The binder, an antibody Fv, covers a surface of a gamma-glutamylcyclotransferase AIG2-like domain-containing protein where a loop bearing arginine and hydrophobic side chains meets neighboring helices.

Target: MSFYFAYGVSLNRKLMAERCAGCKPTVSATLANYQLVFTGWSRVFHGATASLKPFRGAHVKGGVYEVPDAALKKLDVAEGFPAQCIKQNVTVNTETGESLACFTYAPAHQSAEGKPAAEYLALLQQGYREWGLV

Starting design: VH: QVELVQSGAEVKKPGESLKISCKGSGYISTFFIMGWVRQAPGKGLEWMGEIIPYFGDVEYSPSFQGQVTISADKSISTAYLQWSSLKASDTAMYYCARLMSDSDPLYYWGQGTLVTVSS VL: DIALTQPASVSGSPGQSITISCTGTSSNTGGKDNVSWYQQHPGKAPKLMIYEDSERASGVSNRFSGSKSGNTASLTISGLQAEDEADYYCSSYDRKLVIDVFGGGTKLTVL

Computed backbone of the complex, before any changes:
């Protein structure tokens, strides 16, 4: 059993259920000392997409999923790991005030910051509402 | 490792319709992109267009806009390339290819489908 | 129209180095977009050799190297071998037009 911190499109629970049968949403959380930025160019979303930038004093909002060990490989592939991203260990602060060790995905190469497309932002915003992050 | 398996070679006459397929096997990323590339006999590679099956979004090369239809069925990880009325000039090898990058043309290729159109 | 220009052919002797050029225009976003290189043997599907201008694909010999300067990308093959005889294509993505572009291809002959 592992904990996955989502901060991008995997915040959308319907999409996540398609990526990871058996993964369960648990609690919203924040990742301290990172800033949410939009980087690169996605041919899927026609613009920059969410990435993590180390930044003292900033926070990134997200949601935590419980991931069964049997589901890890399918989730990795759905996220494009290892070809398109890296996995990294992070510690998040839950809405209940606890520290929780998680893994998350981040771009393999830090590209230049850019503008996300409106449809990508709408998808992210829908995920934020589902987790009460607004 | 993902494999791409294309439908078999086709011999057709001008004016006939055709739909060829490309199926991905194994675990596939949620937003995978499937492209189609033409290679006429003795000629180079030509990008025809691409589809994101999860959304059904299609982009066409200007040279192929209106000439072919690209479609997909995400439930079976399959993309299609289709003509309503074949021409002799459609004789070519047709490759599908899966994009492995967010932006760059980083493809893994299917084996190709030879389409021959002759009277 | 977007174009990547390659020489039609190049040749070299076994053991030597050769370079294949791929020149874009400023309308290809000034050649700033990443370039990929593909090898194609007769009757076979293309095989990715180089991506992101200079990164070798998995399983590709270190005899293959890529570079880019300005609007020109280069594929260099050192220690030339008979099996390197193939067609080579460069490719780049045009973000403004939302299309991929392939070069016209270069036939490499090993003499």
């Amino acid at each position: 059993m592992s904990f996955y911190f989502a901060y991008g499109v995997s915040l959308n629970r319907k999409l996540m259920a398609e990526r990871c049968a058996g993964c369960k949403p648990t609690v919203s959380a924040t990742l301290a000392n990172y800033q949410l930025v939009f980087t690169g160019w996605s041919r899927v979303f026609h613009g920059a997409t969410a990435s993590l930038k180390p930044f003292r004093g900033a926070h990134v909002k997200g949601g935590v999923y419980e991931v069964p060990d049997a589901a890890l490989k399918k989730l990795d592939v759905a996220e494009g790991f290892p070809a398109q991203c890296i996995k990294q260990n992070v510690t998040v602060n839950t809405e209940t005030g606890e520290s929780l060790a998680c893994f998350t995905y981040a771009p393999a190469h830090q590209s230049a910051e850019g503008k996300p497309a409106a449809e990508y932002l709408a998808l992210l915003q829908q995920g934020y509402r589902e987790w009460g992050l607004v | 490792q993902v494999e791409l398996v294309q439908s078999g070679a086709e011999v057709k006459k001008p004016g006939e319709s055709l739909k060829i397929s490309c199926k991905g096997s194994g675990y596939i990323s949620t937003f995978f992109i499937m492209g189609w590339v033409r290679q006429a006999p003795g000629k180079g590679l030509e990008w025809m267009g691409e589809i994101i099956p999860y959304f059904g979004d299609v982009e066409y090369s200007p040279s192929f806009q209106g000439q072919v239809t690209i479609s997909a069925d995400k439930s079976i990880s399959t993309a299609y390339l289709q003509w309503s009325s074949l021409k002799a000039s459609d004789t070519a090898m047709y490759y599908c290819a899966r994009l492995m990058s967010d932006s760059d043309p980083l493809y893994y290729w299917g084996q190709g489908t030879l389409v021959t159109v002759s009277s | 129209d977007i174009a990547l220009t390659q020489p039609a052919s190049v040749s070299g002797s076994p053991g030597q180095s050769i370079t294949i050029s791929c020149t874009g225009t400023s309308s290809n976003t000034g050649g700033k977009d990443n370039v990929s290189w593909y090898q194609q043997h007769p009757g076979k599907a293309p095989k990715l050799m180089i991506y992101e201008d200079s990164e070798r694909a998995s399983g590709v010999s270190n005899r293959f190297s890529g570079s880019k300067s300005g609007n020109t990308a280069s594929l260099t093959i050192s220690g030339l071998q008979a099996e390197d005889e193939a067609d080579y294509y460069c490719s780049s993505y045009d973000r403004k037009l939302v299309i991929d572009v392939f070069g016209g291809g270069t036939k490499l002959t090993v003499l």

All structures here are computed, and every verdict on binding comes from a prediction of the interface, not a measurement. Numbering is sequential along each chain, without an antibody scheme.

## Variant 1

The heavy chain takes phenylalanine in place of Met100, whose backbone hydrogen-bonds to target Gln84, and serine in place of Asp102, which touches target Ser42. Aspartate goes in place of light-chain Glu52, which lacks steady contact.

The calculation strongly disfavors the combination. No reliable complex emerges, so contacts cannot explain why.

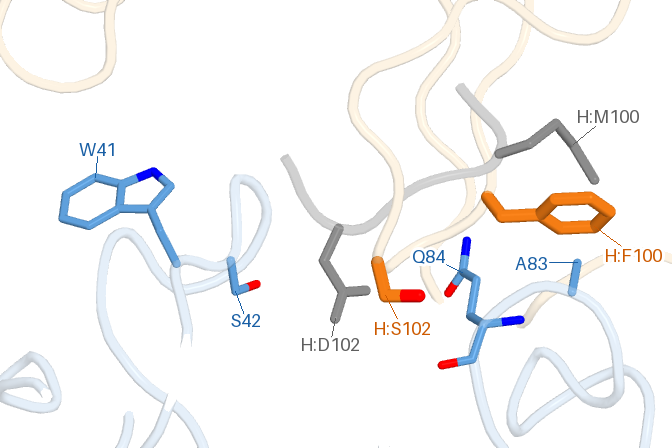
Heavy-chain Met100 and Asp102 (old, gray) become phenylalanine and serine (new, orange), overlaid on the earlier pose beside target Ser42 and Gln84 (blue). In every panel, a dashed line is a polar contact in that particular model; the text counts only contacts that most of the models share.

## Variant 2

The starting heavy chain takes lysine in place of Met100 and leucine in place of Asp102, the partners of target Gln84 and Ser42, plus phenylalanine in place of noncontacting Tyr107. Glutamate goes in place of light-chain Asp100, salt-bridged to target Arg43.

Binding is predicted to be severely impaired. The bridge survives and leucine reaches target Val44, but lysine only grazes target Gln84; the lost backbone bond may contribute.

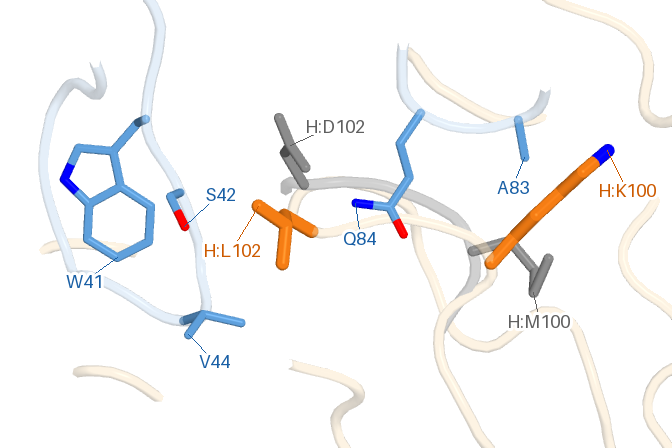
Heavy-chain Leu102 and Lys100 are swapped in near target Val44 and Gln84.

## Variant 3

Leucine goes in place of heavy-chain Phe31, which touches target Val9, Leu15, Val44 and Phe45. The same chain takes alanine in place of Met100 and glycine in place of Ser101, both at target Gln84, and threonine in place of Asp104, near target Arg43.

This variant is expected to enhance affinity and becomes the running best. Leucine keeps those hydrophobic contacts except Val9, threonine rests against target Gln84, and heavy-chain Ile28 gains target Arg19 and Cys20. Smaller side chains may let the loops settle closer, though no swap is isolated.

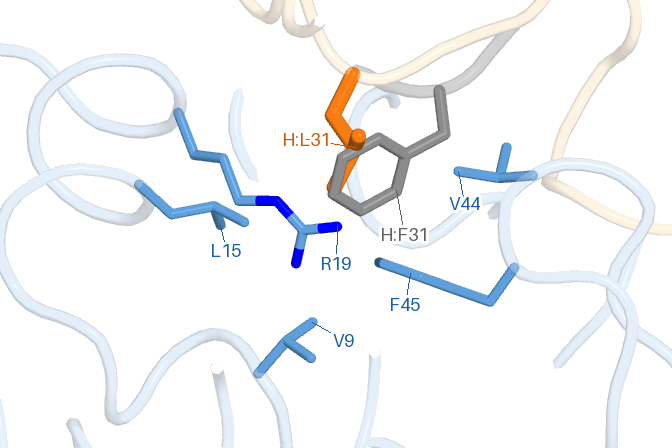
Leucine replaces heavy-chain Phe31 among target Leu15, Val44 and Phe45.

## Variant 4

The heavy chain takes threonine in place of Gly26, near target Lys74 and Val77; methionine in place of Ser29, against target Glu18, Arg19 and Ala78; and asparagine in place of Asp102, now hydrogen-bonded to target Ser42, Arg43 and Gln84.

The predicted effect is strongly negative. Without a dependable pose, crowding or disturbed hydrogen bonding remains a guess.

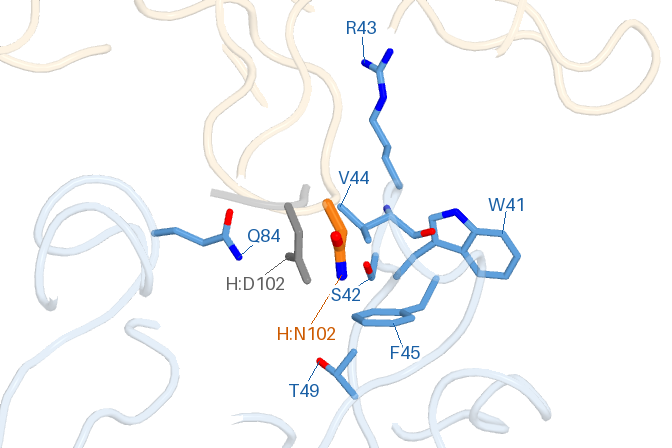
Asparagine replaces heavy-chain Asp102, overlaid on the earlier pose near target Ser42 and Gln84.

## Variant 5

The heavy-chain swaps are arginine in place of Ser29, backbone-bonded to target Glu18; threonine in place of Phe55, against target Phe45; and threonine in place of Ser103, hydrogen-bonded to target Gln84.

These are expected to reduce affinity sharply. Heavy-chain positions 29 and 55 disengage, while 103 touches target Trp41 instead, probably too little compensation.

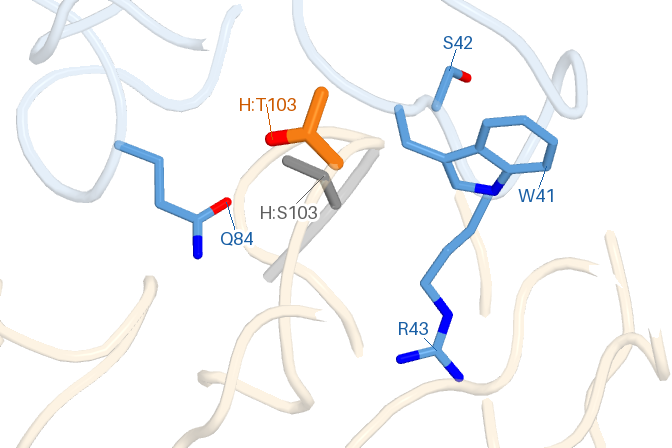
Threonine replaces heavy-chain Ser103 near target Trp41 and Gln84.

## Variant 6

Asparagine goes in place of heavy-chain Leu31, amid target Leu15, Val44 and Phe45. The light chain takes histidine in place of Tyr93 and asparagine in place of Asp100, both partners of target Arg43, and leucine in place of Val98, near target His46.

The set is predicted to be highly damaging, and its placement is uncertain. Polarity in a hydrophobic patch and removal of a salt-bridging charge are plausible causes.

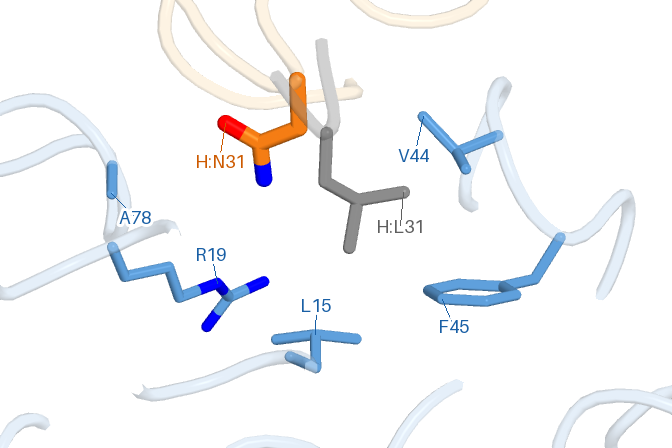
Asparagine replaces heavy-chain Leu31 near target Leu15 and Phe45.

## Variant 7

The heavy chain takes leucine in place of Ile33, against target Arg43 and Val44; aspartate in place of Tyr54, against target Leu15 and Glu18; and tryptophan in place of Arg98, grazing target Val77. Methionine goes in place of light-chain Arg95, against target Trp41.

The variant is heavily disfavored by the calculation. Methionine keeps its contact, but leucine loses target Val44, and neither aspartate nor tryptophan engages. Target Glu18 may repel the aspartate.

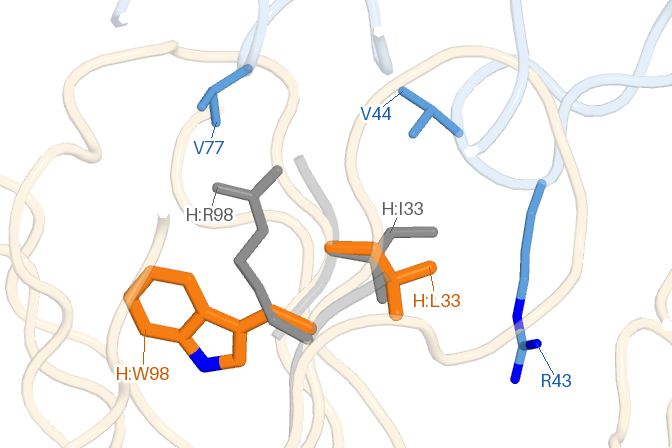
Heavy-chain Leu33 and Trp98 are swapped in, with target Arg43, Val44 and Val77 shown.

## Variant 8

Valine goes in place of heavy-chain Phe32, which makes no consistent target contact.

This lone swap is predicted to impair binding greatly. Valine makes none either, yet heavy-chain Ile28 loses target Cys20 and Ala21, and heavy-chain Asp102 loses its backbone bond to target Gln84. The ring probably supports the binding loops from within.

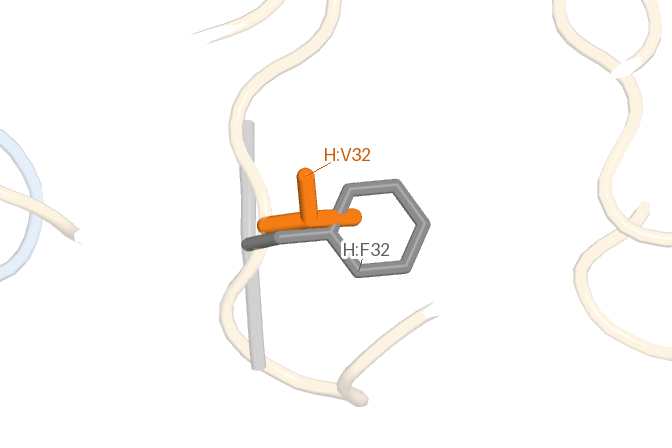
Valine replaces heavy-chain Phe32, with no target residue nearby.

## Variant 9

The heavy chain takes phenylalanine in place of Ser29, beside target Glu18 and Arg19; threonine in place of Ile52, against target Val44; and leucine in place of Asp102, which links target Ser42 and Gln84.

A large reduction in affinity is expected. No trustworthy pose is available to explain it.

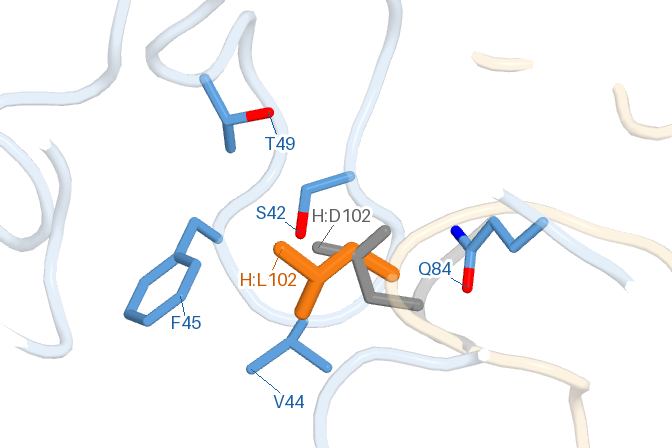
Leucine replaces heavy-chain Asp102 near target Ser42 and Gln84.

## Variant 10

Leucine again goes in place of heavy-chain Asp102. That chain also takes leucine in place of Phe55, against target Phe45, and valine in place of Thr104, against target Gln84.

The predicted effect is negative. Valine keeps its contact, but heavy-chain Leu55 disengages. Heavy-chain Leu102 retains backbone hydrogen bonds and touches target Val44 and Phe45, yet cannot make aspartate's side-chain bonds. Either loss could matter.

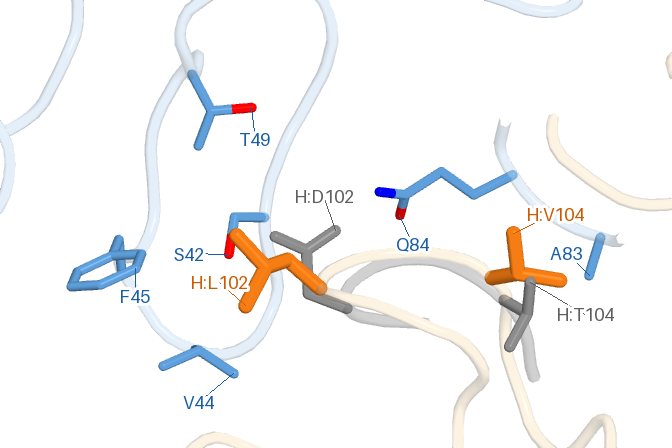
Heavy-chain Leu102 and Val104 are swapped in near target Val44 and Gln84.

## Variant 11

Serine goes in place of heavy-chain Ile28, which lies against target Arg19, Cys20, Ala21 and Lys74.

The swap is predicted to improve binding and joins the running best. Serine hydrogen-bonds to the backbone of target Glu18, and heavy-chain Thr30 gains a backbone bond to that residue. Well-placed hydrogen bonds apparently suit this helix better than hydrophobic bulk.

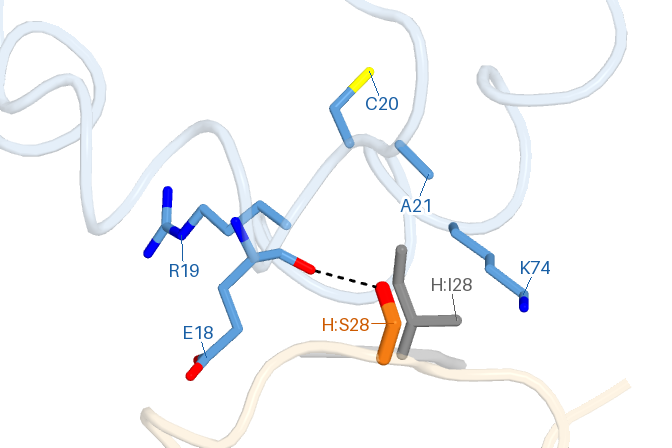
Serine replaces heavy-chain Ile28 beside target Glu18 and Arg19.

## Variant 12

The heavy chain takes phenylalanine in place of Tyr27, against target Val77, and aspartate in place of Ser28, bonded to target Glu18. Asparagine goes in place of light-chain Tyr93, against target Arg43.

Together they are predicted to be very damaging. Phenylalanine holds its contact, aspartate switches to a salt bridge with target Lys74, and asparagine only brushes target Arg43. The bridge seemingly cannot offset the losses.

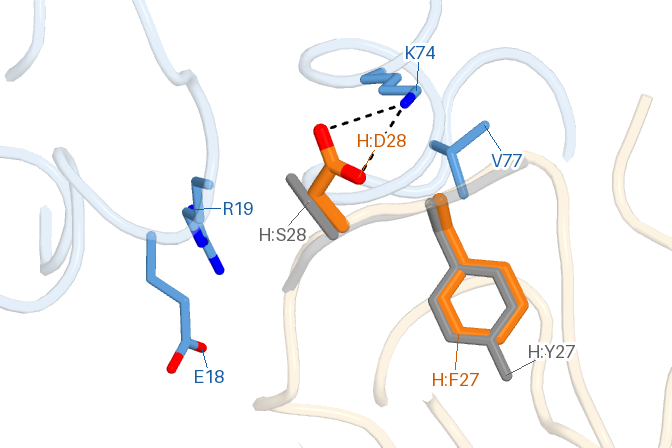
Heavy-chain Asp28 and Phe27 are swapped in near target Lys74 and Val77.

## Variant 13

Arginine goes in place of heavy-chain Asp57, close to target Glu119. The light chain takes arginine in place of Glu55, grazing target His109, and glutamate in place of Asp100, salt-bridged to target Arg43.

The variant is favored by the calculation and becomes the running best. Heavy-chain Arg57 pairs with target Glu119 and hydrogen-bonds to the backbone of target Val44. The light-chain arginine makes only glancing contacts, and glutamate preserves the bridge. Turning repulsion into attraction is a plausible reason, although the swaps are not tested separately.

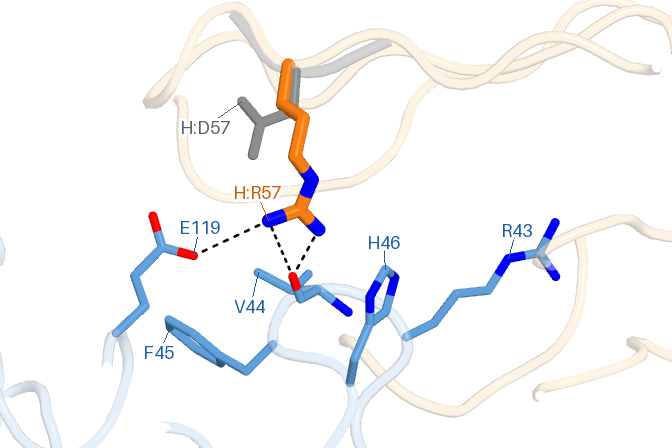
Arginine replaces heavy-chain Asp57 near target Val44 and Glu119.

## Variant 14

The heavy chain takes tryptophan in place of Leu31, amid target Leu15, Val44 and Phe45, and glutamine in place of Leu99, against target Arg43. Glutamine also goes in place of light-chain Tyr93, against target Trp41 and Arg43.

This is expected to reduce affinity substantially. Tryptophan reaches target Val9, Arg19 and Leu123 but loses Val44, and both glutamines make less contact. Looser packing around the target loop may outweigh the added reach.

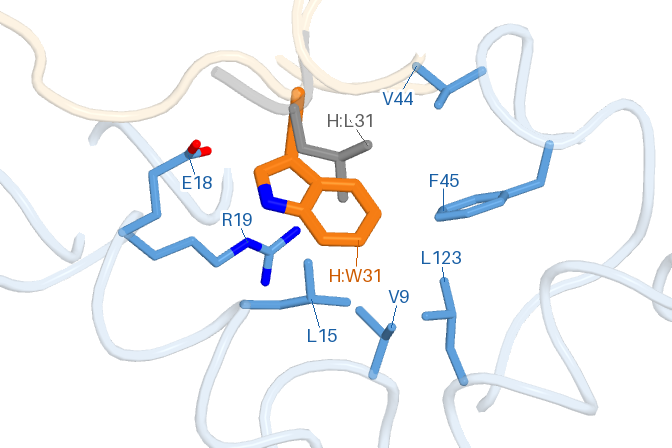
Tryptophan replaces heavy-chain Leu31 among target Leu15, Phe45 and Leu123.

## Variant 15

The heavy chain takes glutamate in place of Ser28, bonded to target Glu18, and tyrosine in place of Phe55, against target Phe45 and Glu119. It also takes asparagine in place of Ser103 and serine in place of Thr104, both at target Gln84.

The swaps are predicted to impair binding. Glutamate pairs with target Lys74, tyrosine keeps its contacts, and asparagine reaches target Trp41. Serine adds a backbone bond to target Gln84, but heavy-chain positions 102 and 103 lose side-chain bonds to it, a possible cost.

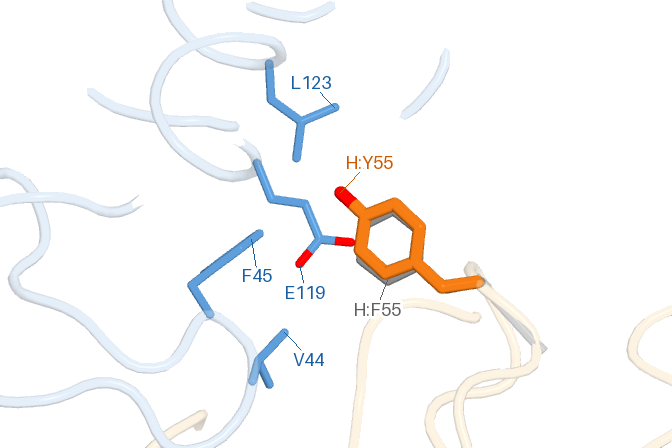
Tyrosine replaces heavy-chain Phe55 near target Phe45 and Glu119.

## Variant 16

The heavy-chain swaps are valine in place of Ile33, against target Arg43 and Val44; tryptophan in place of Tyr54, against target Leu15 and Glu18; and tryptophan in place of Arg98, near target Val77.

The calculation disfavors them. The tryptophans add packing with target Lys14, Leu123 and Val77, while heavy-chain Val2 loses target Val77. The contacts do not clearly explain the outcome.

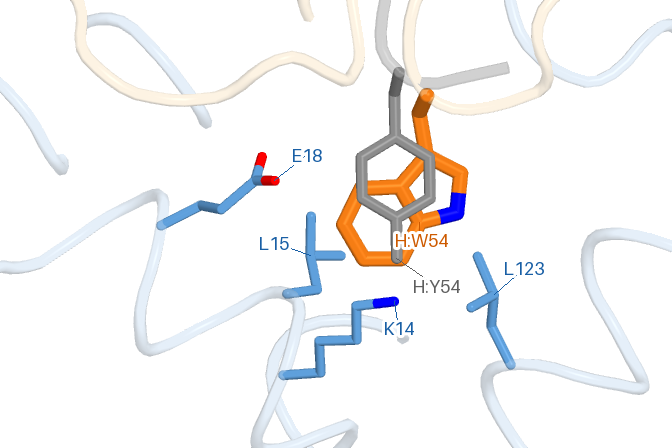
Tryptophan replaces heavy-chain Tyr54 near target Lys14, Leu15 and Glu18.

## What this target wants

Variant 13 is the overall best, predicted to bind far better than the start. It carries the swaps of variants 3, 11 and 13.

Final design: VH: QVELVQSGAEVKKPGESLKISCKGSGYSSTLFIMGWVRQAPGKGLEWMGEIIPYFGRVEYSPSFQGQVTISADKSISTAYLQWSSLKASDTAMYYCARLAGDSTPLYYWGQGTLVTVSS VL: DIALTQPASVSGSPGQSITISCTGTSSNTGGKDNVSWYQQHPGKAPKLMIYEDSRRASGVSNRFSGSKSGNTASLTISGLQAEDEADYYCSSYDRKLVIEVFGGGTKLTVL

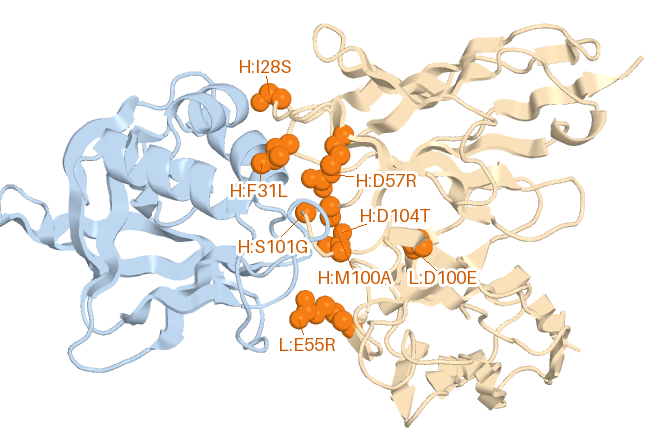
The final complex shows the target in pale blue, the binder in pale orange and changed side chains as orange spheres.

The predictions favor surrounding target Arg43 with acids (heavy-chain Glu50, light-chain Glu100) and packing partners (heavy-chain Ile33 and Leu99, light-chain Tyr93). The target's Leu15, Val44 and Phe45 patch suits aliphatic heavy-chain Leu31 and Ile52 alongside aromatic heavy-chain Tyr54 and Phe55.

Elsewhere on the heavy chain, they favor serine at 28 for target Glu18, arginine at 57 opposite target Glu119, small residues at 100 and 101, and hydrogen-bonding Asp102 and Ser103 at target Gln84.

They argue against losing the heavy-chain Phe32 ring, enlarging heavy-chain Ser29, placing acids at heavy-chain 28 or 54, or replacing light-chain Tyr93 with smaller polar residues. Only serine at heavy-chain 28 and valine at heavy-chain 32 are tested alone; the other preferences are inferred from contacts and combined swaps.